# Designing a nanobody against a *Xanthobacter autotrophicus* Rieske 2Fe-2S domain protein

Target, the Rieske 2Fe-2S domain-containing protein from *Xanthobacter autotrophicus*: MFTRVCKAETVPEGGMRLVIADSHLIVLAWPDNAEEMKAFQGVCPHSNTPLNEAEFDGTIITCPLHYWTWDLNSGDPVEPQECPLAQYPVKVEDGIVYIDTEGVTPLFAAP

Starting nanobody, numbered sequentially along the chain: QVQLQESGGGLVQPGGSLRLSCAASGTDYGLNRAGWYRQAPGKERELVASIRKDRPPKYAESVEGRFTISRDNVKNTLYLQMNSLKPEDTAMYYCRDMLYNSWGQGTQVTVSS

The predicted pose of the binder on its target:
């Protein structure tokens, strides 16, 4: 079920914003190469740290603790990391962002 | 709510030029993240060109060097200058405001002798 999260204009161009939907912490991003907004788990799967202070260059997000990185076009980790960011369905209608958290579980790297 | 109206389509010979316009109304904030799409009969809609605030425009490989996207912030209008047109450019062309996810009804471009 899609839940209203924020106005689309609050997501920086080539940037990201952390939001909460149905108790999920979510990185909402509009990568430089993406036609659509993307939504991923907002918690680093390695350190369990919120990604609100992560560096994002418009394509690659970097967790500040151990510098694990992901491509926010897909949520795929940059090698040698193997744990992706879980992706949430997202849509924009009439300037409002909606996210569906149903059936999505944040991923965590094995100890 | 954003309303988009395309214009400038028509019939043109190969090698010709057309300029498409997309006027936005219903908001002062229209077309800051916007693009032109096209759909030929029997094909899926494809992005042709897009413009984002503070970023270079992006183009599909098939149109790079021939098409130019631009925006007039005063008129709240998005343009697509189409040069060196080819028969494979024949399609319905749509304007999209990506911030509002609003689409125009389209303007037909036909490139034929």
């Amino acid at each position: 079920m899609f839940t209203r999260v924020c106005k689309a204009e609050t997501v920086p161009e080539g940037g990201m914003r952390l939001v909460i939907a149905d108790s999920h912490l979510i990185v909402l991003a509009w990568p430089d190469n993406a036609e659509e907004m993307k939504a991923f788990q907002g918690v680093c799967p390695h350190s369990n740290t919120p990604l609100n202070e992560a560096e994002f260059d418009g394509t690659i997000i970097t967790c500040p603790l151990h510098y694990w990185t992901w491509d926010l076009n897909s949520g795929d980790p940059v090698e040698p990391q193997e744990c992706p960011l879980a992706q949430y369905p997202v849509k924009v209608e009439d300037g409002i962002v909606y996210i569906d958290t149903e059936g999505v579980t944040p991923l965590f790297a094995a100890p | 709510q954003v309303q988009l109206q395309e214009s400038g389509g028509g019939l043109v010979q190969p090698g010709g030029s057309l300029r498409l316009s997309c006027a936005a109304s219903g908001t002062d904030y229209g077309l800051n993240r916007a693009g032109w799409y096209r759909q030929a009969p029997g094909k899926e809609r494809e992005l042709v060109a897009s413009i984002r605030k503070d970023r270079p425009p992006k183009y599909a490989e098939s149109v790079e060097g021939r098409f130019t996207i631009s925006r007039d912030n005063v008129k709240n209008t998005l343009y697509l200058q189409m040069n060196s047109l080819k028969p494979e450019d024949t399609a319905m062309y749509y304007c999209r405001d990506m911030l509002y996810n609003s689409w125009g009804q389209g303007t037909q471009v036909t490139v034929s002798s």

All structures here are computer models, and all binding effects are predictions from their interfaces, not measurements.

## The binder's CDR loops

R55→Y + L99→H lowers predicted affinity relative to the starting design, our first reference. CDR2 loses a positive charge and CDR3 gains a polar ring. Neither design settles into a reliable pose, so there are no contacts to explain the difference.

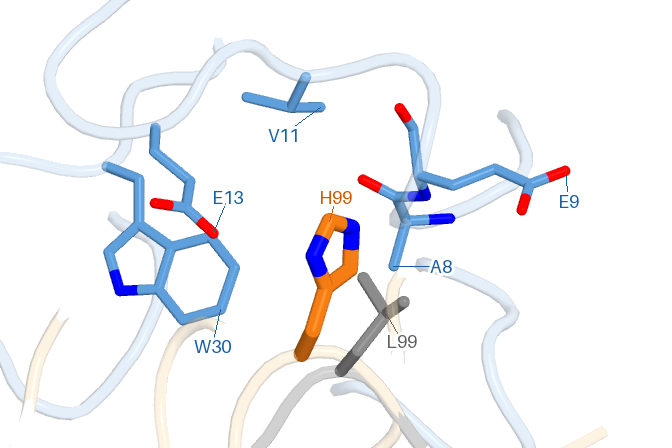
L99→H with target A8, E9, E13 and W30, showing the old side chain in gray, the new one in orange and target residues in blue. Dashes in these pictures mark polar contacts in a single prediction; the description keeps to bonds found in a majority of the models.

K53→Y + N101→M is predicted to weaken binding. Both replacements add hydrophobic surface, in CDR2 and CDR3 respectively, but the binder's placement remains uncertain.

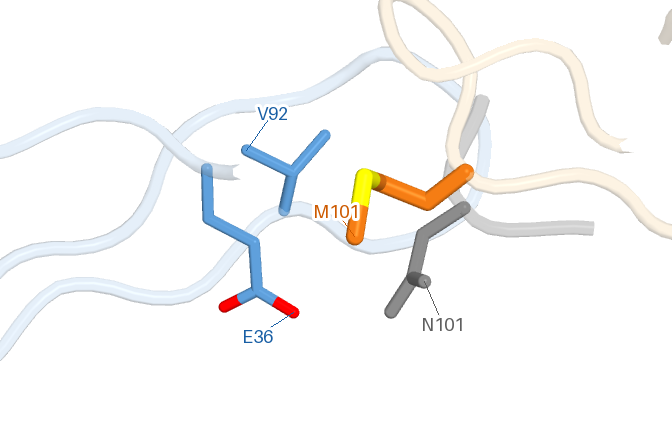
N101→M with target E36 and V92.

R96→S is predicted to be harmful. Serine removes both reach and charge from this CDR3 position, though without a dependable pose no particular lost contact can be blamed.

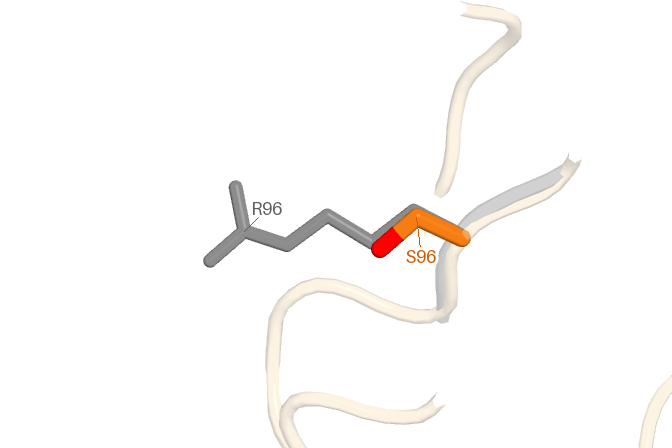
R96→S, with the old binder laid onto the new pose and no target residue close enough to draw.

With Y29→R + N101→T, predicted affinity is lower. A CDR1 ring becomes a cation and a CDR3 amide becomes a branched alcohol, and the docking stays unresolved.

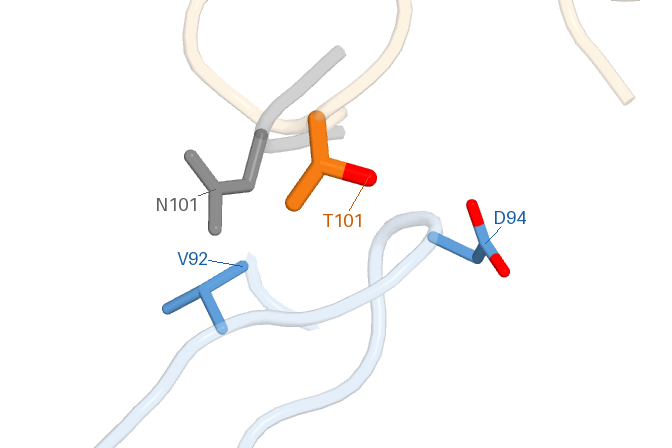
N101→T with target V92 and D94.

N101→R alone is predicted to weaken binding. The target is acidic overall, but adding a positive charge here yields no convincing complex.

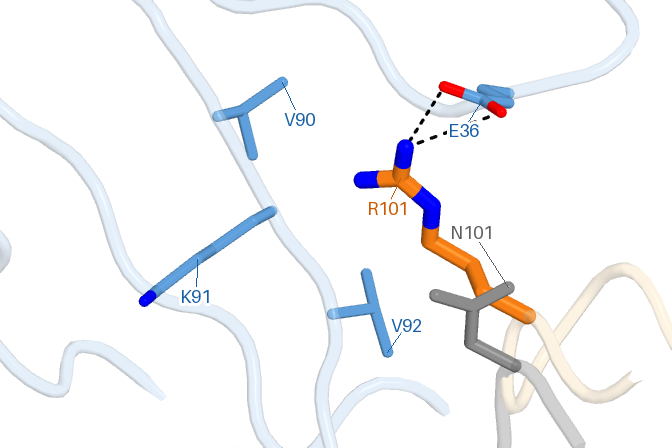
N101→R with target E36, K91 and V92.

R33→K + N101→R also has lower predicted affinity. Lysine keeps the CDR1 charge with fewer hydrogen-bond donors. The pose is still uncertain, and since N101→R is unfavorable alone, lysine's own effect is unclear.

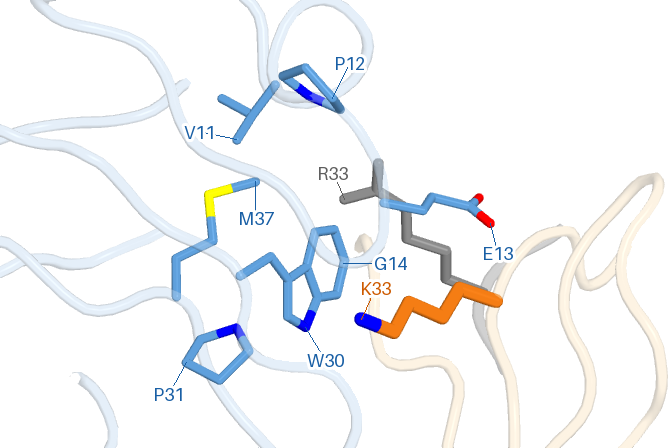
R33→K with target E13, W30 and P31.

R55→N + R96→Y is predicted to be harmful. Removing positive charge from CDR2 and CDR3 might reduce attraction to an acidic surface, but no trustworthy contacts confirm that.

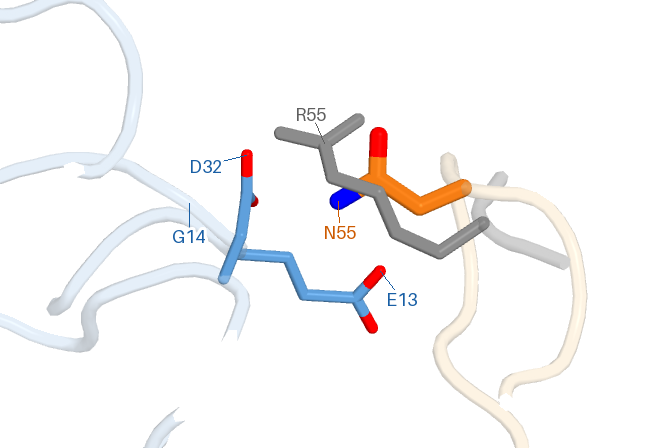
R55→N with target E13, G14 and D32.

D54→K leaves predicted affinity about the same. Reversing this CDR2 charge does not establish a pose, which suggests that net charge alone is not enough. The starting design remains the reference.

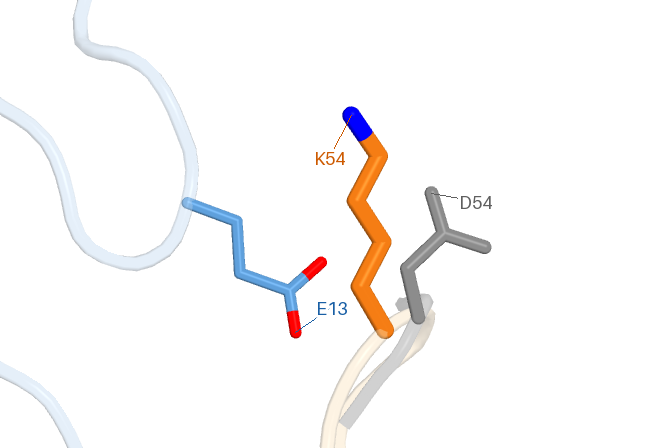
D54→K with target E13.

For M98→I, predicted affinity is lower. A flexible CDR3 side chain becomes a stiffer, branched one, but the models are too uncertain to show why that matters.

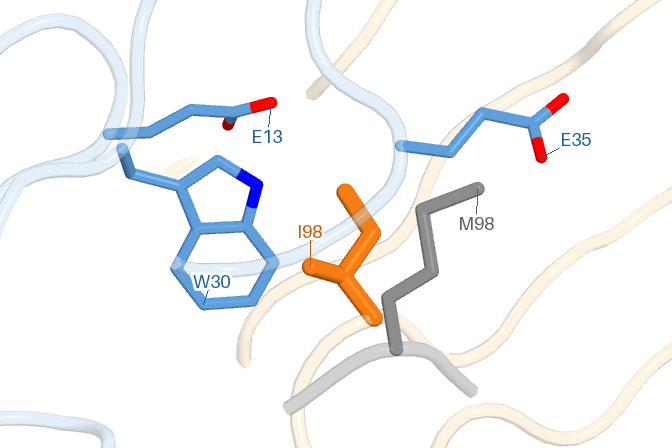
M98→I with target E13, W30 and E35.

K53→R + N101→Q is predicted to weaken binding. These replacements preserve the CDR2 charge and the CDR3 amide while lengthening both side chains. Again, no settled pose offers an explanation.

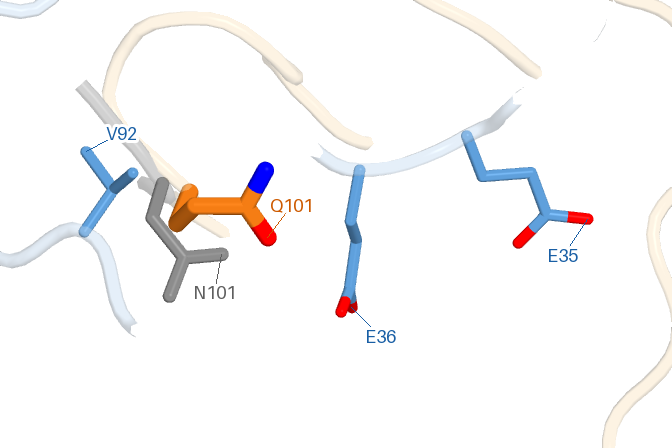
N101→Q with target E35, E36 and V92.

## Binder position 58 and the CDR arginines

K58→N is predicted to strengthen binding, and this candidate becomes the reference. The binder now has a credible pose, in which N58 of CDR2 hydrogen-bonds to the backbone of target D32 and rests against target N33. A short, neutral amide may fit against this loop better than a long lysine, although the lysine design has no reliable contacts for comparison. The following candidates all carry N58.

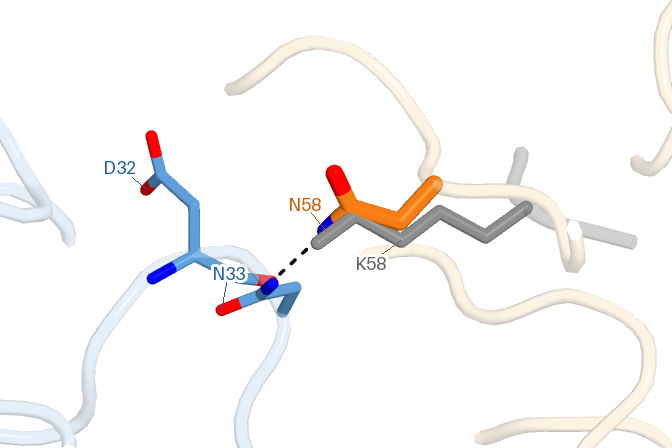
K58→N with target D32 and N33.

R55→E + L99→W gives much lower predicted affinity. In the reference, binder R55 forms a salt bridge with target D32, while binder L99 lies against target W30 and makes a backbone-to-backbone hydrogen bond with target G95. The candidate loses its defined pose. Glutamate would put like charges together, and tryptophan may be awkward to accommodate, but their effects cannot be separated.

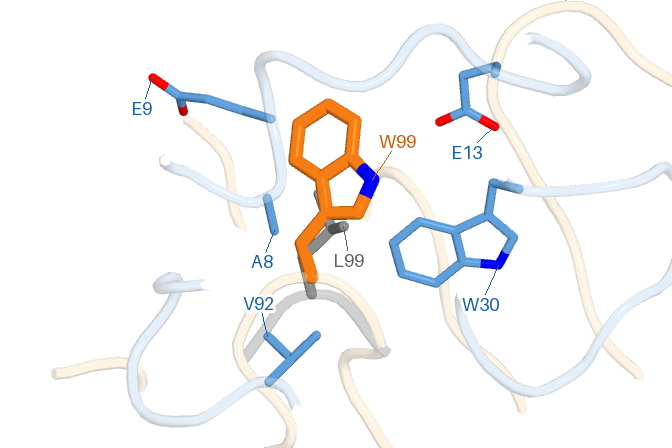
L99→W with target A8, E9, E13, W30 and V92.

R33→L + R55→P is predicted to weaken binding greatly. Binder R33, in CDR1, pairs with the charge of target E13, leans on W30 and hydrogen-bonds to the target backbone at P31 and A34. Leucine could supply only the nonpolar contact, and proline cannot replace R55's salt bridge to target D32. Losing these polar anchors together plausibly explains why no stable placement remains.

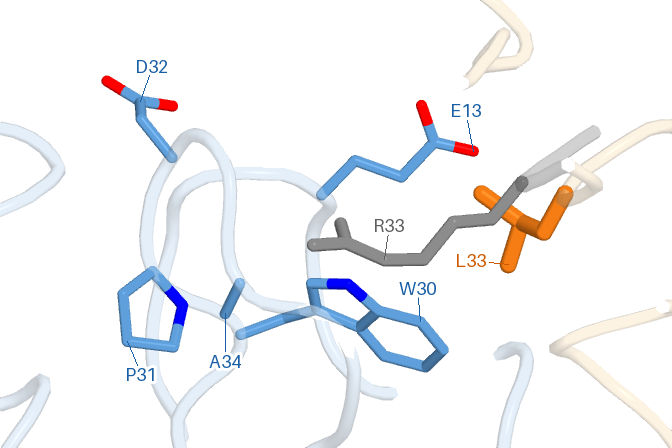
R33→L with target E13, W30, P31, D32 and A34.

R33→Y + Y100→M is predicted to be very harmful, and the pose again becomes uncertain. Tyrosine has neither arginine's charge for target E13 nor its array of donors for the target backbone. Methionine also replaces the CDR3 ring that sits against target D94, so the loss cannot be assigned to position 33 alone.

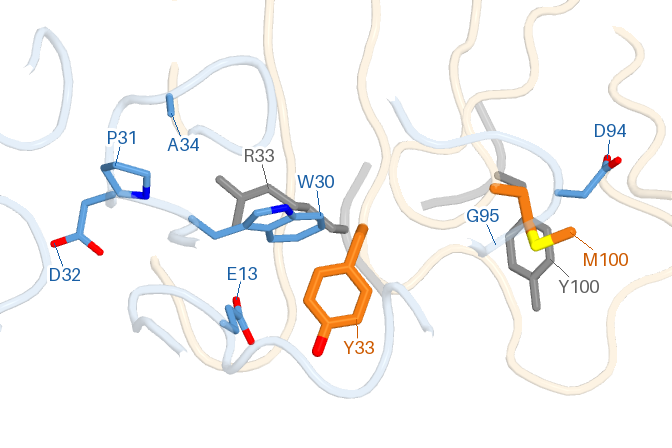
R33→Y + Y100→M with target E13, W30, P31, D32, D94 and G95.

## CDR2 position 52 and CDR3 positions 99 and 100

R52→P + Y100→F is predicted to be harmless, with little change either way. Binder R52 lies against target E13 and D32, forms salt bridges with both and hydrogen-bonds to the D32 backbone, whereas proline only grazes E13. In place of Y100's packing on target D94, F100 makes a backbone-to-backbone hydrogen bond with it and packs against target G95.

The rest of the interface shifts too. Binder K53 gains a backbone hydrogen bond to target E13, and binder N101 meets target V92 and bonds to its backbone. Meanwhile, binder R33 loses its E13 salt bridge, and binder N58 and L99 lose their hydrogen bonds to target D32 and G95. The gains and losses apparently balance, and the replacements are not kept.

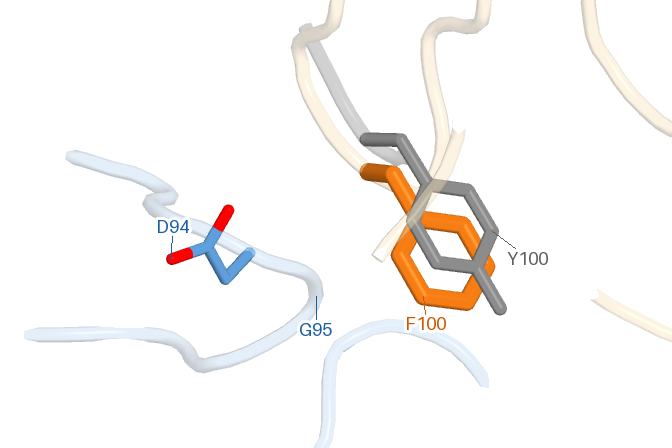
Y100→F with target D94 and G95.

With R52→I + L99→P, predicted affinity is far lower and the binder has no clear placement. Isoleucine cannot make R52's salt bridges to target E13 and D32. Proline restricts the CDR3 backbone and lacks an amide hydrogen, which could disrupt position 99's bond to target G95. Because the previous candidate tolerates losing R52, L99→P is the likelier culprit, but neither replacement is tested alone.

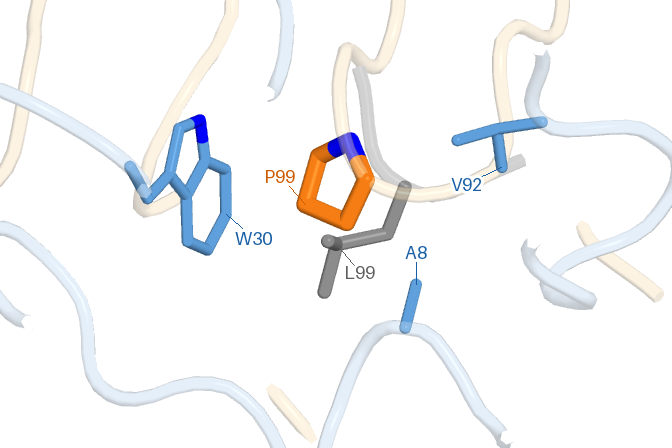
L99→P with target A8, W30 and V92.

Y29→S + L99→Y is predicted to strengthen binding greatly, making this candidate the new reference. Y99 keeps leucine's contact with target W30 and its backbone bond to G95. It also reaches target A8 and E9, in a helix, and hydrogen-bonds to target E13. Binder R33 now packs against E13 as well.

Tyrosine seems to suit this mixed site because its ring covers more surface while its hydroxyl offers a polar partner. Neither residue at CDR1 position 29 touches the target consistently, so the contacts point to Y99, though serine could contribute indirectly.

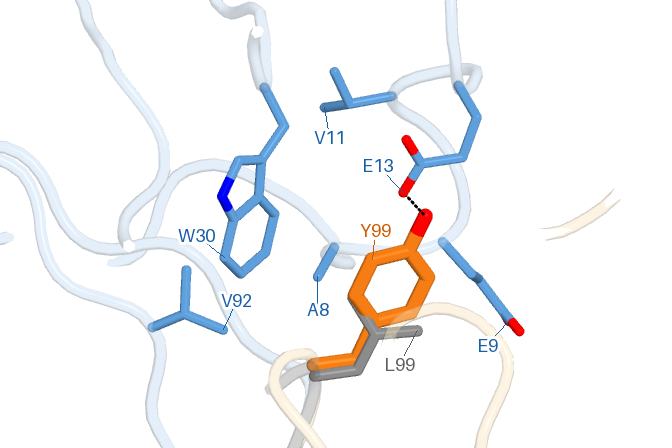
L99→Y with target A8, E9, E13 and W30.

Y99→N + Y100→F lowers predicted affinity sharply. N99 still touches target E9, but loses the packing on A8 and W30 and the hydrogen bonds to E13 and G95. F100 keeps Y100's backbone bond to target D94 and its contact with G95, while giving up the packing on D94.

Binder R33 loses its packing on target E13 and its bonds to the target backbone at P31 and A34. New bonds from binder R33 and N101 to the target backbone at V11 and V92, plus N101's packing on V92, do not compensate. Y100→F appears in an earlier neutral pair, so losing the ring at 99 is the more likely cause. The reference stays.

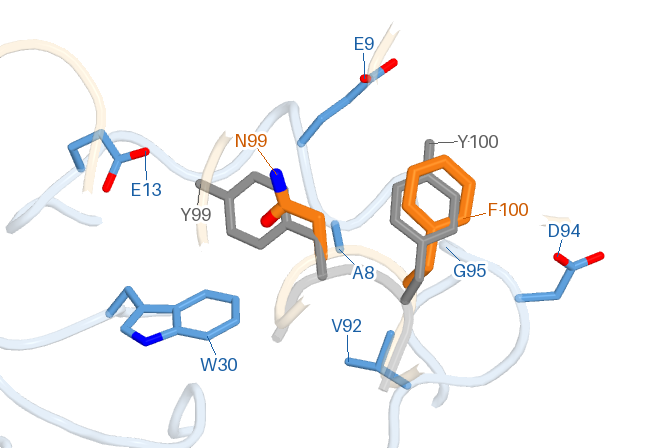
Y99→N + Y100→F with target A8, E9, E13, W30, D94 and G95.

## The interface as a whole

The best design carries Y29→S + K58→N + L99→Y. Its predicted affinity is much higher than that of the start, and its modelled interface is moderately confident.

Final nanobody: QVQLQESGGGLVQPGGSLRLSCAASGTDSGLNRAGWYRQAPGKERELVASIRKDRPPNYAESVEGRFTISRDNVKNTLYLQMNSLKPEDTAMYYCRDMYYNSWGQGTQVTVSS

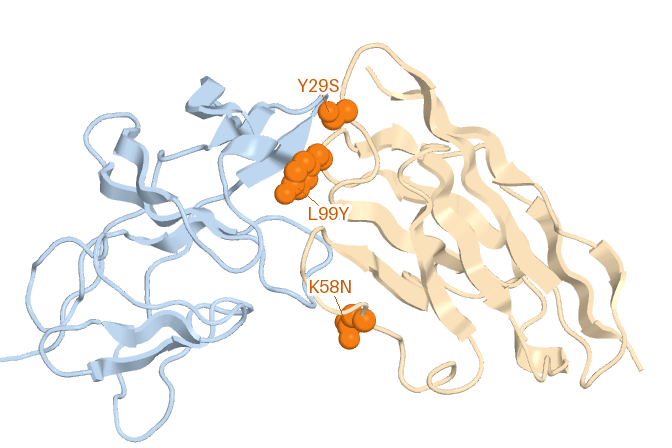
The final complex, with the target in pale blue, the binder in pale orange and side chains that differ from the start as orange spheres.

The predictions favor arginines facing the target's acidic loops. Binder R33 pairs with target E13 and bonds to the target backbone at P31, D32 and A34. Binder R52 and R55 form salt bridges with target D32, and binder R96 with target E36. Of these, R52 appears replaceable in at least one combination. Nearby, the models prefer a short amide to lysine at binder position 58, which in the final design hydrogen-bonds to target N33. Framework Y37 and L47 lie against target E35, though neither is varied.

In CDR3, the predictions favor tyrosine at 99, spanning target A8, E9 and W30 and bonding to E13 and G95, with M98 also against W30. Binder Y100 keeps a ring by target D94 and G95, where phenylalanine may be tolerable, and binder N101 hydrogen-bonds to target E93.

The predictions argue against removing the arginine at 33, placing an acid at 55, or putting proline or a small polar residue at 99. Bulk alone at 99 is no guarantee, since the histidine and tryptophan candidates also fare worse. These warnings all rest on paired replacements. The single replacements R96→S, M98→I and N101→R are disfavored too, but only in designs without a reliable pose.